# Reading a Helical Binder Against a Cyclic Nucleotide-Binding Domain

The target is the cyclic nucleotide-binding domain-containing protein from *Pseudazoarcus pumilus*. The binder is a minibinder of 75 residues.

Target sequence: MLQPLIEFLCTHSPYSSVPPTQIAFLAKRLQSRYYARGQPVAADGGLCIVRRGRIALSASDATTLEAGATLLGPCQGIAATDTLCLELDADGFDALGRQAPDLARALADAGLPRSRPQQPD

Starting design: SDEEIIELIKKLDDEDLEQVLKNAIEQLKEYREEVKKENGGKIDEEDRKKLREFFRRMLLMMLQSAVEDKEKANQ

Modelled complex:
């Protein structure tokens, strides 16, 4: 149960650069959340990791998030397909800073999904 | 399909299946409350169809993910 989740995370950036014990901390606290196609997806104060499916980012960014990608608040998106996410709420995310500092740093440094500059007009 | 769900259930042990079902039921309860709020505190026949379809699609995806995890752990 927990080991396949750890292995999934460890094969995707930014989790692949983080000590496995800190990945295990995250994995123990993730909860699965289903989104039907068309439902809004928001990380709120935490994070949302795509396990299956796709999330389209809103606004002017054409980027979609696929398996292994992370949506970090305050970003929002729409489920482009039926989608299953692994989620951590705001309280759990705050705990990462104290109990999984290398993971928290990796997330902060990863350049996670935000609106990208549009190409020049 | 119902057939796909049955085949996926056969591949899981009791503990994994129980966990999937608990998670799915909890999310269905949340979704039902949202549907009730949108419909003035009532659930009509169209709402029940929505709930059944939501549950079927959610359950299929959760079972697929759980079976994938189990198969990777065995490899």
């Amino acid at each position: 149960m927990l080991q396949p989740l750890i292995e999934f995370l460890c094969t995707h950036s930014p989790y692949s650069s983080v000590p496995p014990t800190q990945i295990a901390f995250l994995a123990k606290r993730l909860q699965s959340r289903y989104y039907a196609r068309g439902q809004p997806v928001a990380a709120d104060g935490g994070l949302c990791i795509v396990r299956r499916g796709r999330i389209a980012l809103s606004a002017s960014d054409a980027t979609t998030l696929e398996a292994g990608a992370t949506l970090l608040g305050p970003c929002q998106g729409i489920a482009a397909t039926d989608t299953l996410c692994l989620e951590l709420d705001a309280d759990g995310f705050d705990a990462l800073g104290r109990q999984a500092p290398d993971l928290a740093r990796a997330l902060a440094d990863a350049g996670l999904p935000r609106s990208r500059p549009q190409q020049p007009d | 399909s119902d057939e796909e769900i049955i085949e996926l259930i056969k591949k899981l042990d009791d503990e994994d299946l129980e966990q999937v079902l608990k998670n799915a039921i909890e999310q269905l309860k949340e979704y039902r409350e949202e549907v009730k709020k949108e419909n003035g505190g009532k659930i009509d026949e169209e709402d029940r169809k929505k709930l059944r379809e939501f549950f079927r699609r959610m359950l299929l995806m959760m079972l697929q993910s759980a079976v994938e995890d189990k198969e990777k752990a065995n490899q």

Every structure here, and every gain or loss in binding, is a computed prediction and not a laboratory measurement. "The score" below means that predicted standing.

The starting design lays two helices, helix 2 and helix 3, across the target. Helix 2 reaches the target strand around S32, R33 and Y34: binder N23 and Q27 hydrogen-bond to its backbone, and binder E30 forms a salt bridge with target R33. Helix 3 has a nonpolar stretch, with F54, M58, M61 and M62 lying against target residues such as Y34 and L84. Binder R57 pairs with target D82. Further along helix 3, binder Q64, E68 and D69 meet target R51 and R52, while K72 brings a positive charge close to R51, which is also positive.

Each variant below changes the running best, which at first is the starting design. Try to guess each result before reading on.

## 1. N23Y, Q27L and Y31L

What happens when these three helix 2 substitutions are made together in the starting design?

The variant is far inferior by the score, so the starting design remains the running best. In that design N23 hydrogen-bonds to the backbone of target S32, Q27 does the same with S32 and Y34 while lying against R33, and Y31 only grazes Q39. The variant has no reliably predicted placement, so its new contacts cannot be read. One plausible factor is that leucine at 27 has no polar side-chain group to replace glutamine's hydrogen bonds, though the three changes are not separated.

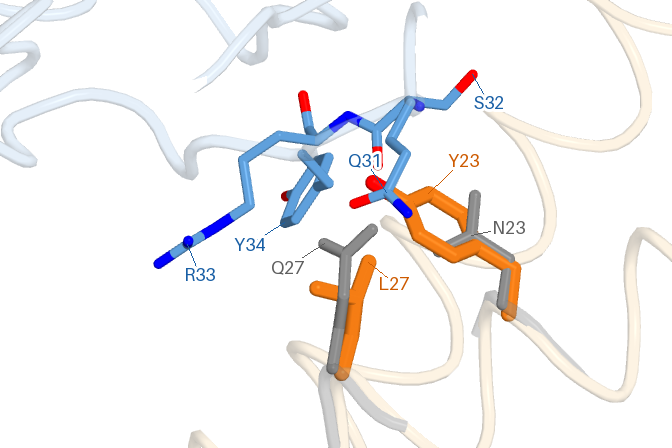
Close-up of N23Y and Q27L, laid onto the earlier design's pose, with the old side chains in gray, the new ones in orange and target residues Q31, S32, R33 and Y34 in blue. Each close-up shows one of several predicted models, with close polar atoms joined by dashes; the text counts only contacts that most of the models share.

## 2. M58F, E68Q and K72E

All three positions are on helix 3. Does the starting design gain from changing them?

It does not: the variant is predicted to be far inferior by the score and is set aside. Before the change, M58 rests on target Y34, E68 forms a salt bridge with R52, and K72 sits near the like-charged R51. Afterwards the model gives no dependable pose. Glutamine at 68 is neutral and cannot keep the salt bridge, which may contribute. K72E swaps a like charge for an opposite one beside R51, yet the set as a whole still fares badly.

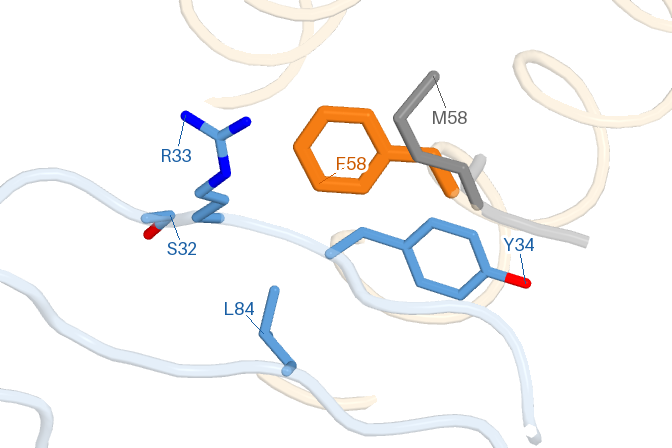
Close-up of M58F with target residues S32, R33, Y34 and L84.

## 3. M58W, Q64D and S65D

Here helix 3 of the starting design receives one large aromatic residue and two acids. How does it compare?

By the score it is far inferior, and the running best is unchanged. The original M58 lies against target Y34, Q64 hydrogen-bonds to R52, and S65 makes only slight contact with R51, R52 and L84. No trustworthy arrangement is predicted for the new side chains. Acids near two arginines look reasonable on charge alone, so the contacts do not explain this result.

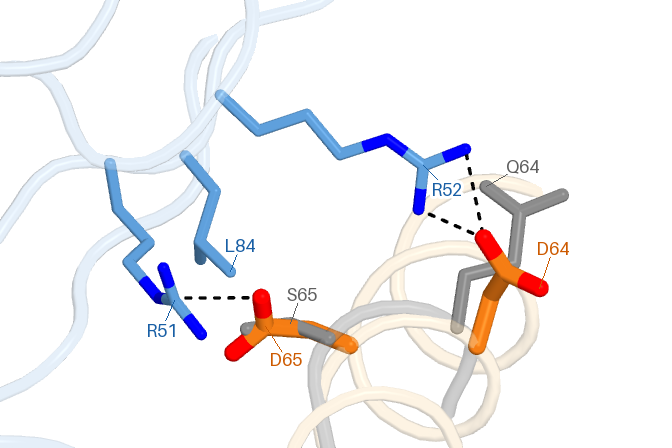
Close-up of Q64D and S65D with target residues R51, R52 and L84.

## 4. K49A, S65D and K72A

These substitutions, again on helix 3 of the starting design, remove two lysines and add one acid. What is the effect?

The variant is level with the running best by the score, so it is not carried forward. K49 has no steady target contact before or after. At 65, the slight touch of serine becomes fuller contact with target R51, R52 and L84, and the aspartate forms salt bridges with both arginines. A72 no longer holds a positive charge near R51, but it makes no steady contact either. Meanwhile Q64 loses its hydrogen bond to R52. Perhaps the new charge pairing is offset by that loss; the contacts alone cannot settle it.

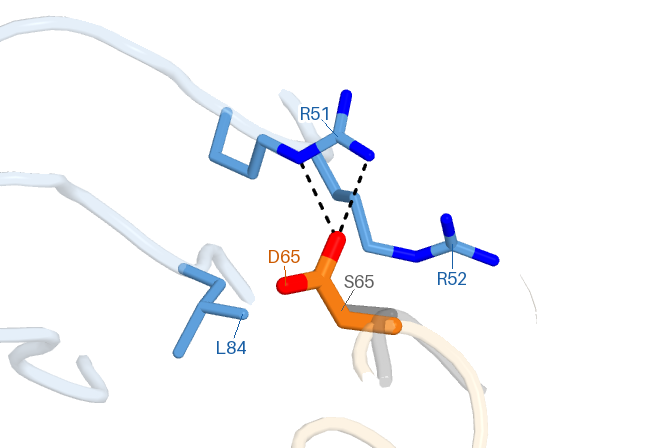
Close-up of S65D with target residues R51, R52 and L84.

## 5. Y31F, F54Y and M58R

One substitution is on helix 2 and two are on helix 3. Does the starting design tolerate them?

The prediction says no: the variant is far inferior by the score, and the starting design stays in place. There, Y31 scarcely meets target Q39, F54 lies against Y34 and A36, and M58 also rests on Y34. The variant's pose is too uncertain to show what replaces these contacts. A possible reason is that arginine puts a charge where methionine made a nonpolar contact, but the trio does not isolate it.

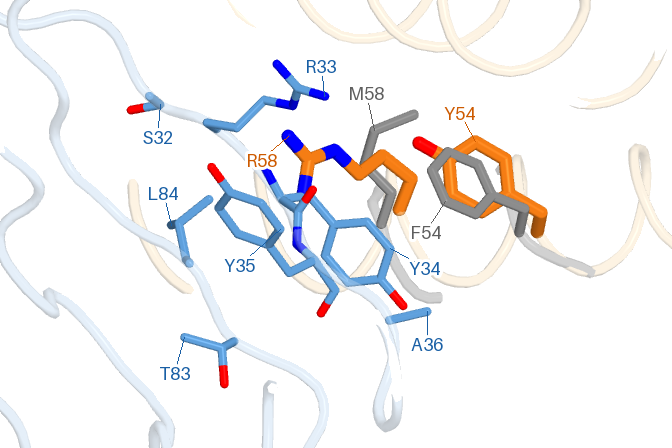
Close-up of F54Y and M58R, laid onto the earlier design's pose, with target residues S32, R33, Y34, Y35, A36, T83 and L84.

## 6. D16F, F54M and M58L

All three incoming side chains are nonpolar, one on helix 2 and two on helix 3. Where does this leave the design?

It is far inferior by the score, and the starting design is kept. This time the contacts can be compared. F16 still lies against target M1, as D16 does, and L58 still rests on Y34. M54 keeps Y34 but gives up A36. Elsewhere, N23 and Q27 both lose their hydrogen bonds to the backbone of S32, although Q27 now lies against Y34. The lost polar contacts with S32 may be part of the cost, even though most of the nonpolar contacts survive.

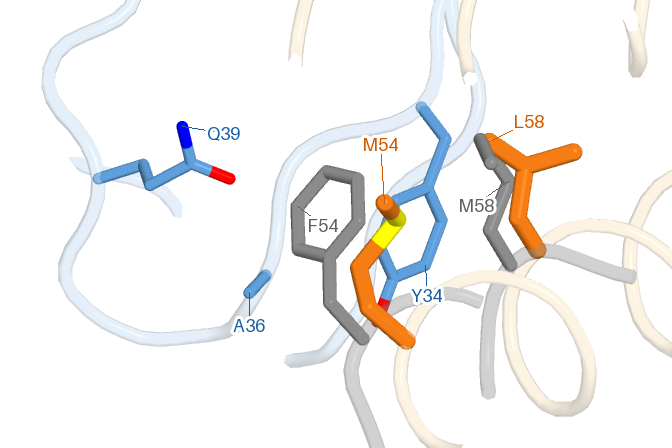
Close-up of F54M and M58L with target residues Y34, A36 and Q39.

## 7. S1G, M61I and E68D

One substitution falls in the loop at the binder's start, and two fall on helix 3. Does anything shift?

Very little: by the score the variant is on a par with the running best, which is retained. Position 1 has no steady contact with either residue. I61 keeps M61's contacts with target Y34, D82, T83 and L84 and adds R52. D68 preserves the salt bridge to R52, although Q64 loses its hydrogen bond to that same arginine. The likely reason for so small an effect is that isoleucine stays nonpolar and aspartate stays negative.

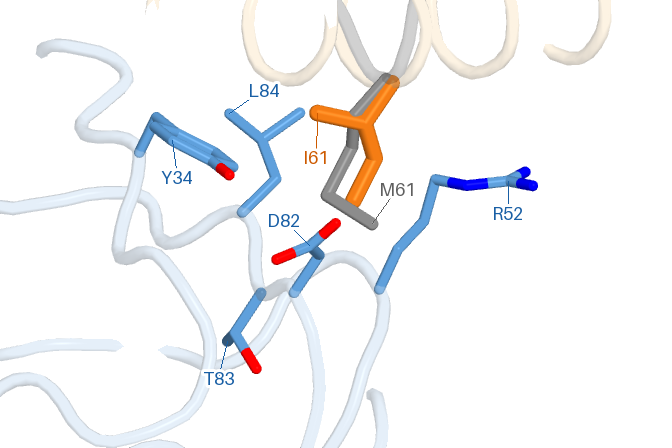
Close-up of M61I with target residues Y34, R52, D82, T83 and L84.

## 8. Q27A, F54M and E68Q

This variant of the starting design changes one helix 2 position and two on helix 3. What does the prediction say?

It is far inferior by the score and is not adopted. The residues replaced are Q27, which hydrogen-bonds to the backbone of target S32 and Y34 and lies against R33; F54, which covers Y34 and A36; and E68, which pairs with R52. The new contacts are unresolved because the pose is not dependable. Alanine cannot supply the side-chain hydrogen bonds and glutamine lacks the negative charge, so either loss could matter.

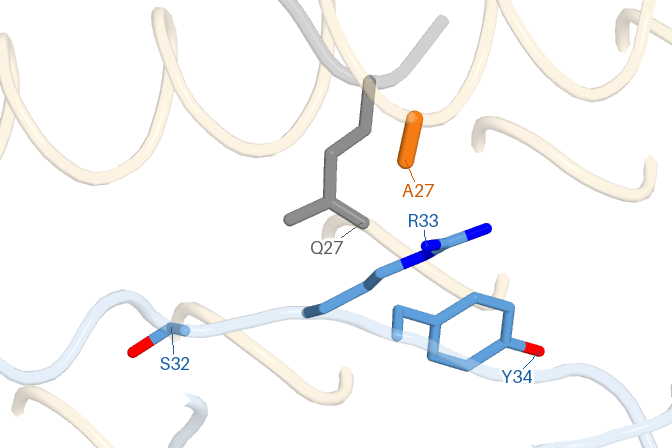
Close-up of Q27A with target residues S32, R33 and Y34.

## 9. M61H, M62S and D69N

Three neighboring stretches of helix 3 become more polar or lose charge. How does the starting design respond?

Poorly: the variant is far inferior by the score, and the running best does not move. Originally M61 lies against target Y34, D82, T83 and L84, M62 lies against L84, and D69 touches P4 while forming a salt bridge with R51. None of the replacements can be placed with assurance. Histidine and serine are more polar than the methionines, which may suit these largely nonpolar contacts less well, and asparagine lacks the charge for R51.

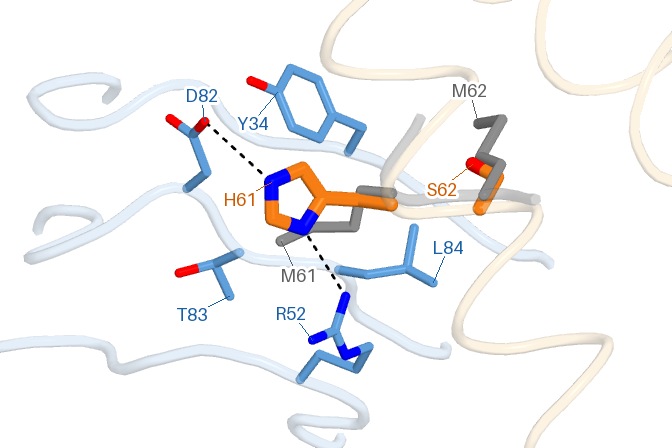
Close-up of M61H and M62S with target residues Y34, R52, D82, T83 and L84.

## 10. Q27D, M61N and Q64W

A new acid on helix 2 joins an asparagine and a tryptophan on helix 3. Is the starting design improved?

No, this variant is far inferior by the score, and the starting design carries on. It replaces Q27, with its hydrogen bonds to the backbone of target S32 and Y34; M61, with its broad contact around Y34 and L84; and Q64, with its hydrogen bond to R52. The model offers no reliable view of the new interface. Polar asparagine in place of nonpolar methionine is one plausible problem, but the others cannot be excluded.

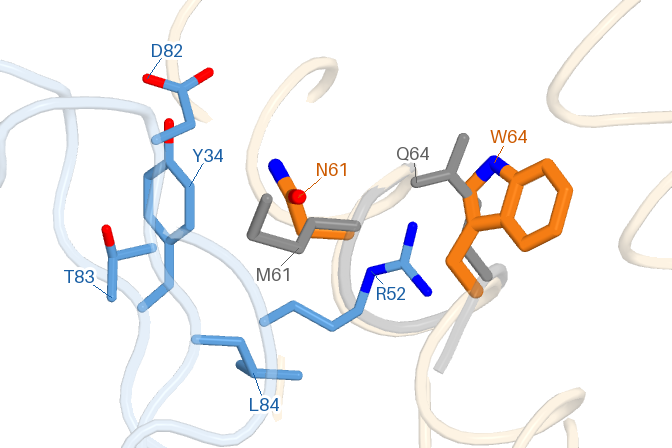
Close-up of M61N and Q64W, laid onto the earlier design's pose, with target residues Y34, R52, D82, T83 and L84.

## 11. E30D, M58F and K72T

One helix 2 acid is shortened, and two helix 3 residues change. What follows?

The variant is far inferior by the score, leaving the starting design as the running best. E30 had formed a salt bridge with target R33, M58 had rested on Y34, and K72 had sat near R51. The changed complex has no settled pose. Aspartate keeps the negative charge, phenylalanine stays nonpolar and threonine removes a like charge, so simple chemistry does not explain the size of the drop.

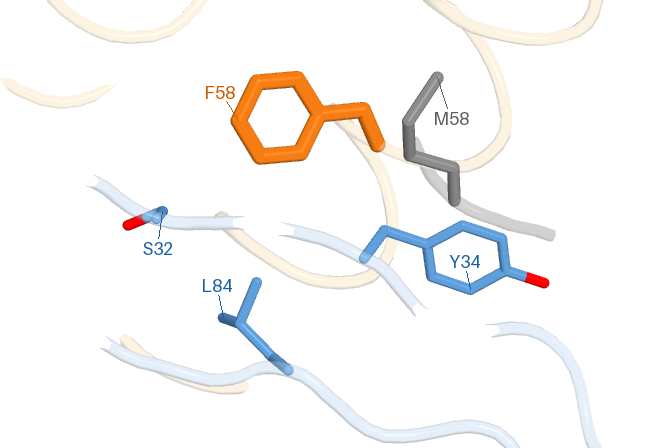
Close-up of M58F with target residues S32, Y34 and L84.

## 12. D16I, I43L and M62L

These substitutions fall on helix 2, in a loop and on helix 3. How do they compare with the starting design?

Together they are superior by the score, and all three are carried forward in a new running best. I16 lies against target M1, as D16 did. Position 43 has no steady target contact before or after. L62 makes only slight contact with S32 and L84, where M62 had lain more fully against L84. An uncharged, nonpolar side chain may suit M1 better than aspartate, but the listed contacts do not clearly account for the gain.

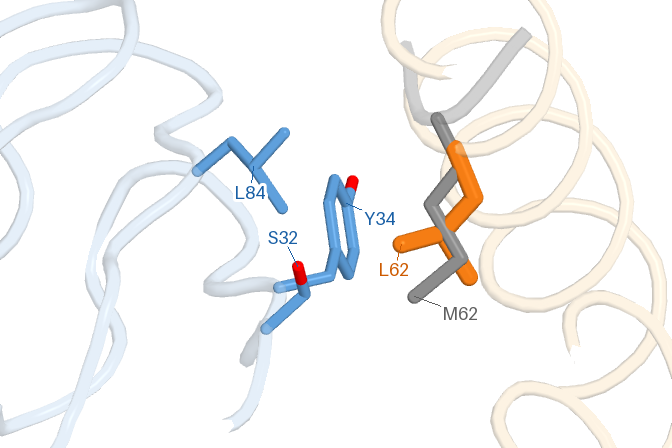
Close-up of M62L with target residues S32, Y34 and L84.

## 13. F54W, M61V and S65Q

Now three helix 3 positions change in the new running best. Does it hold its place?

It is replaced: the variant is superior by the score, and its three substitutions join the earlier ones. W54 keeps the contact with target Y34, gives up A36 and gains a hydrogen bond to Q39. V61 retains Y34 and L84 but no longer meets D82 or T83. Q65 turns a slight touch into contact with R51 and L84, plus a hydrogen bond to R52. Against this, E30 loses its salt bridge with R33. The added polar contacts from 54 and 65 may outweigh the losses, though their shares are unknown.

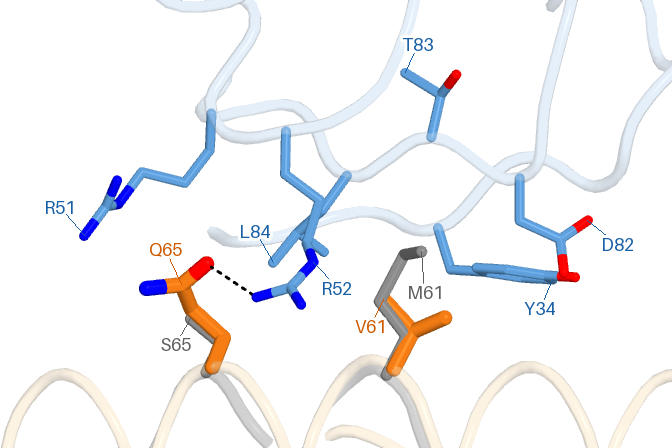
Close-up of M61V and S65Q with target residues Y34, R51, R52, D82, T83 and L84.

## 14. Q64R, E68K and D69K

Three positive residues enter helix 3 of the running best. What is their effect?

The variant is far inferior by the score, and the running best is unchanged. Q64 had hydrogen-bonded to target R52, E68 had formed a salt bridge with R52, and D69 had paired with R51 while touching M1 and P4. No credible pose emerges for the replacements. Like charges repel, so placing three positive side chains near two arginines is a likely cause, although the set does not show which one matters most.

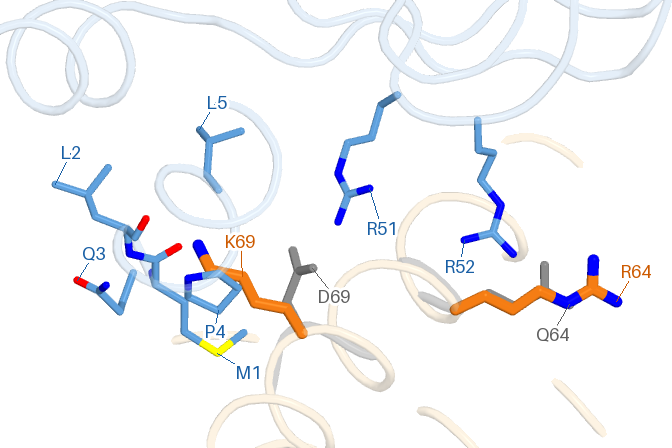
Close-up of Q64R and D69K, laid onto the earlier design's pose, with target residues M1, L2, Q3, P4, L5, R51 and R52.

## 15. Q27I, Y31D and R57D

Two helix 2 positions and one on helix 3 are altered. Can the running best absorb this?

The prediction is that it cannot: the result is far inferior by the score, and the variant is dropped. Q27 had held the backbone of target S32 and Y34 through hydrogen bonds, Y31 had only brushed Q39, and R57 had formed a salt bridge with D82. The new contacts remain unknown for want of a convincing pose. R57D sets a negative charge where the partner is also negative, and isoleucine cannot replace glutamine's hydrogen bonds; both are plausible contributors.

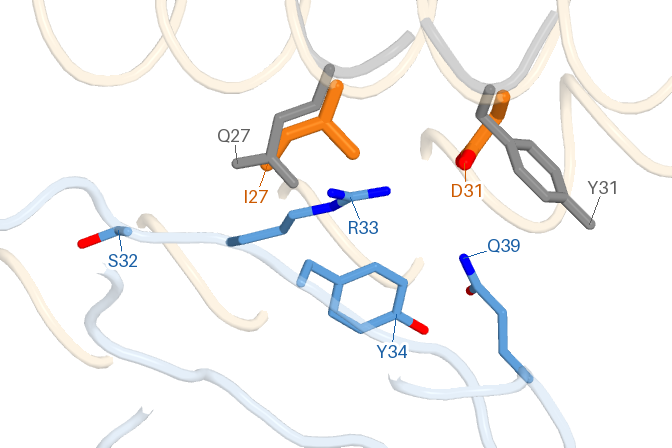
Close-up of Q27I and Y31D, laid onto the earlier design's pose, with target residues S32, R33, Y34 and Q39.

## 16. I16Y, N23Q and Q64H

Two helix 2 substitutions and one on helix 3 are made in the running best. Do they change its standing?

They leave it about equal by the score, so the running best is kept. Y16 still lies against target M1. Q23 only brushes S32, where N23 had hydrogen-bonded to its backbone, and H64 makes slight contact with R52 in place of Q64's hydrogen bond. Binder E15 gains contact with M1, but K70 loses M1, A73 loses P4, and R57 comes near the like-charged R37. Gains and losses may roughly cancel.

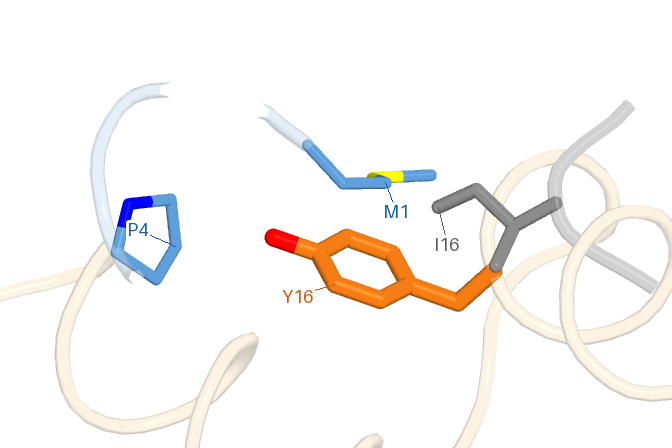
Close-up of I16Y with target residues M1 and P4.

## The final design

The overall best is the design from variant 13, carrying D16I, I43L, F54W, M61V, M62L and S65Q. By the score it is far superior to the starting design, and its predicted interface is confident. In its model, binder E34 forms the salt bridge with target R33.

Final design: SDEEIIELIKKLDDEILEQVLKNAIEQLKEYREEVKKENGGKLDEEDRKKLREWFRRMLLVLLQQAVEDKEKANQ

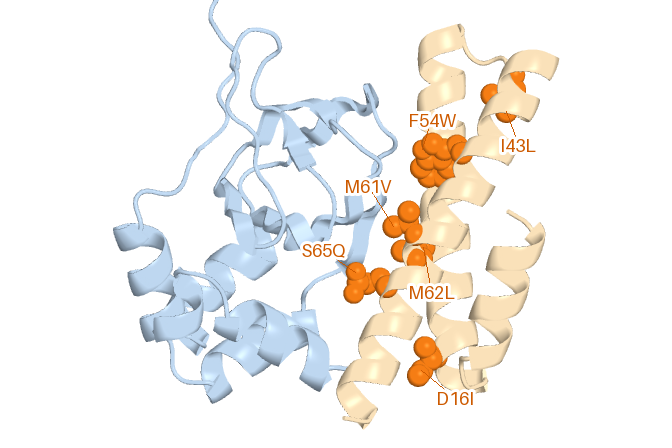
The whole final complex, with the target in pale blue, the binder in pale orange and the side chains that differ from the start shown as orange spheres.

## What this target wants from a binder

The predictions favor a helix 2 that offers neutral polar side chains to the target strand at S32 to Y34. Q27 is the clearest case: leucine, alanine, aspartate and isoleucine there all appear in far inferior variants, though always with other changes. N23 seems more forgiving, since glutamine appears in a variant that holds level. At 16, next to target M1, isoleucine belongs to a superior set and tyrosine to a level one, so an uncharged side chain looks suitable.

On helix 3, the middle positions favor nonpolar contact with Y34 and L84. Valine at 61 is part of the best design and isoleucine holds level, whereas histidine and asparagine occur only in far inferior sets. Tryptophan at 54 adds a predicted hydrogen bond to Q39. M58 is best left alone: phenylalanine, tryptophan, arginine and leucine all accompany large predicted losses, and since leucine keeps the contact with Y34, that contact is not the whole story.

The end of helix 3 faces target R51 and R52, and calls for negative or neutral polar side chains. An acid at 68 is favored, with aspartate holding level in place of glutamate, and D69 is worth keeping. Glutamine at 65 meets both arginines. Q64's hydrogen bond looks useful but not essential, because level variants lose it. R57, facing D82, is best kept positive.

What to avoid, then, is added positive charge near R51 and R52, negative charge near D82, and polar replacements at 61. Because every variant combines several substitutions, these are leanings drawn from predictions, and each would need testing on its own.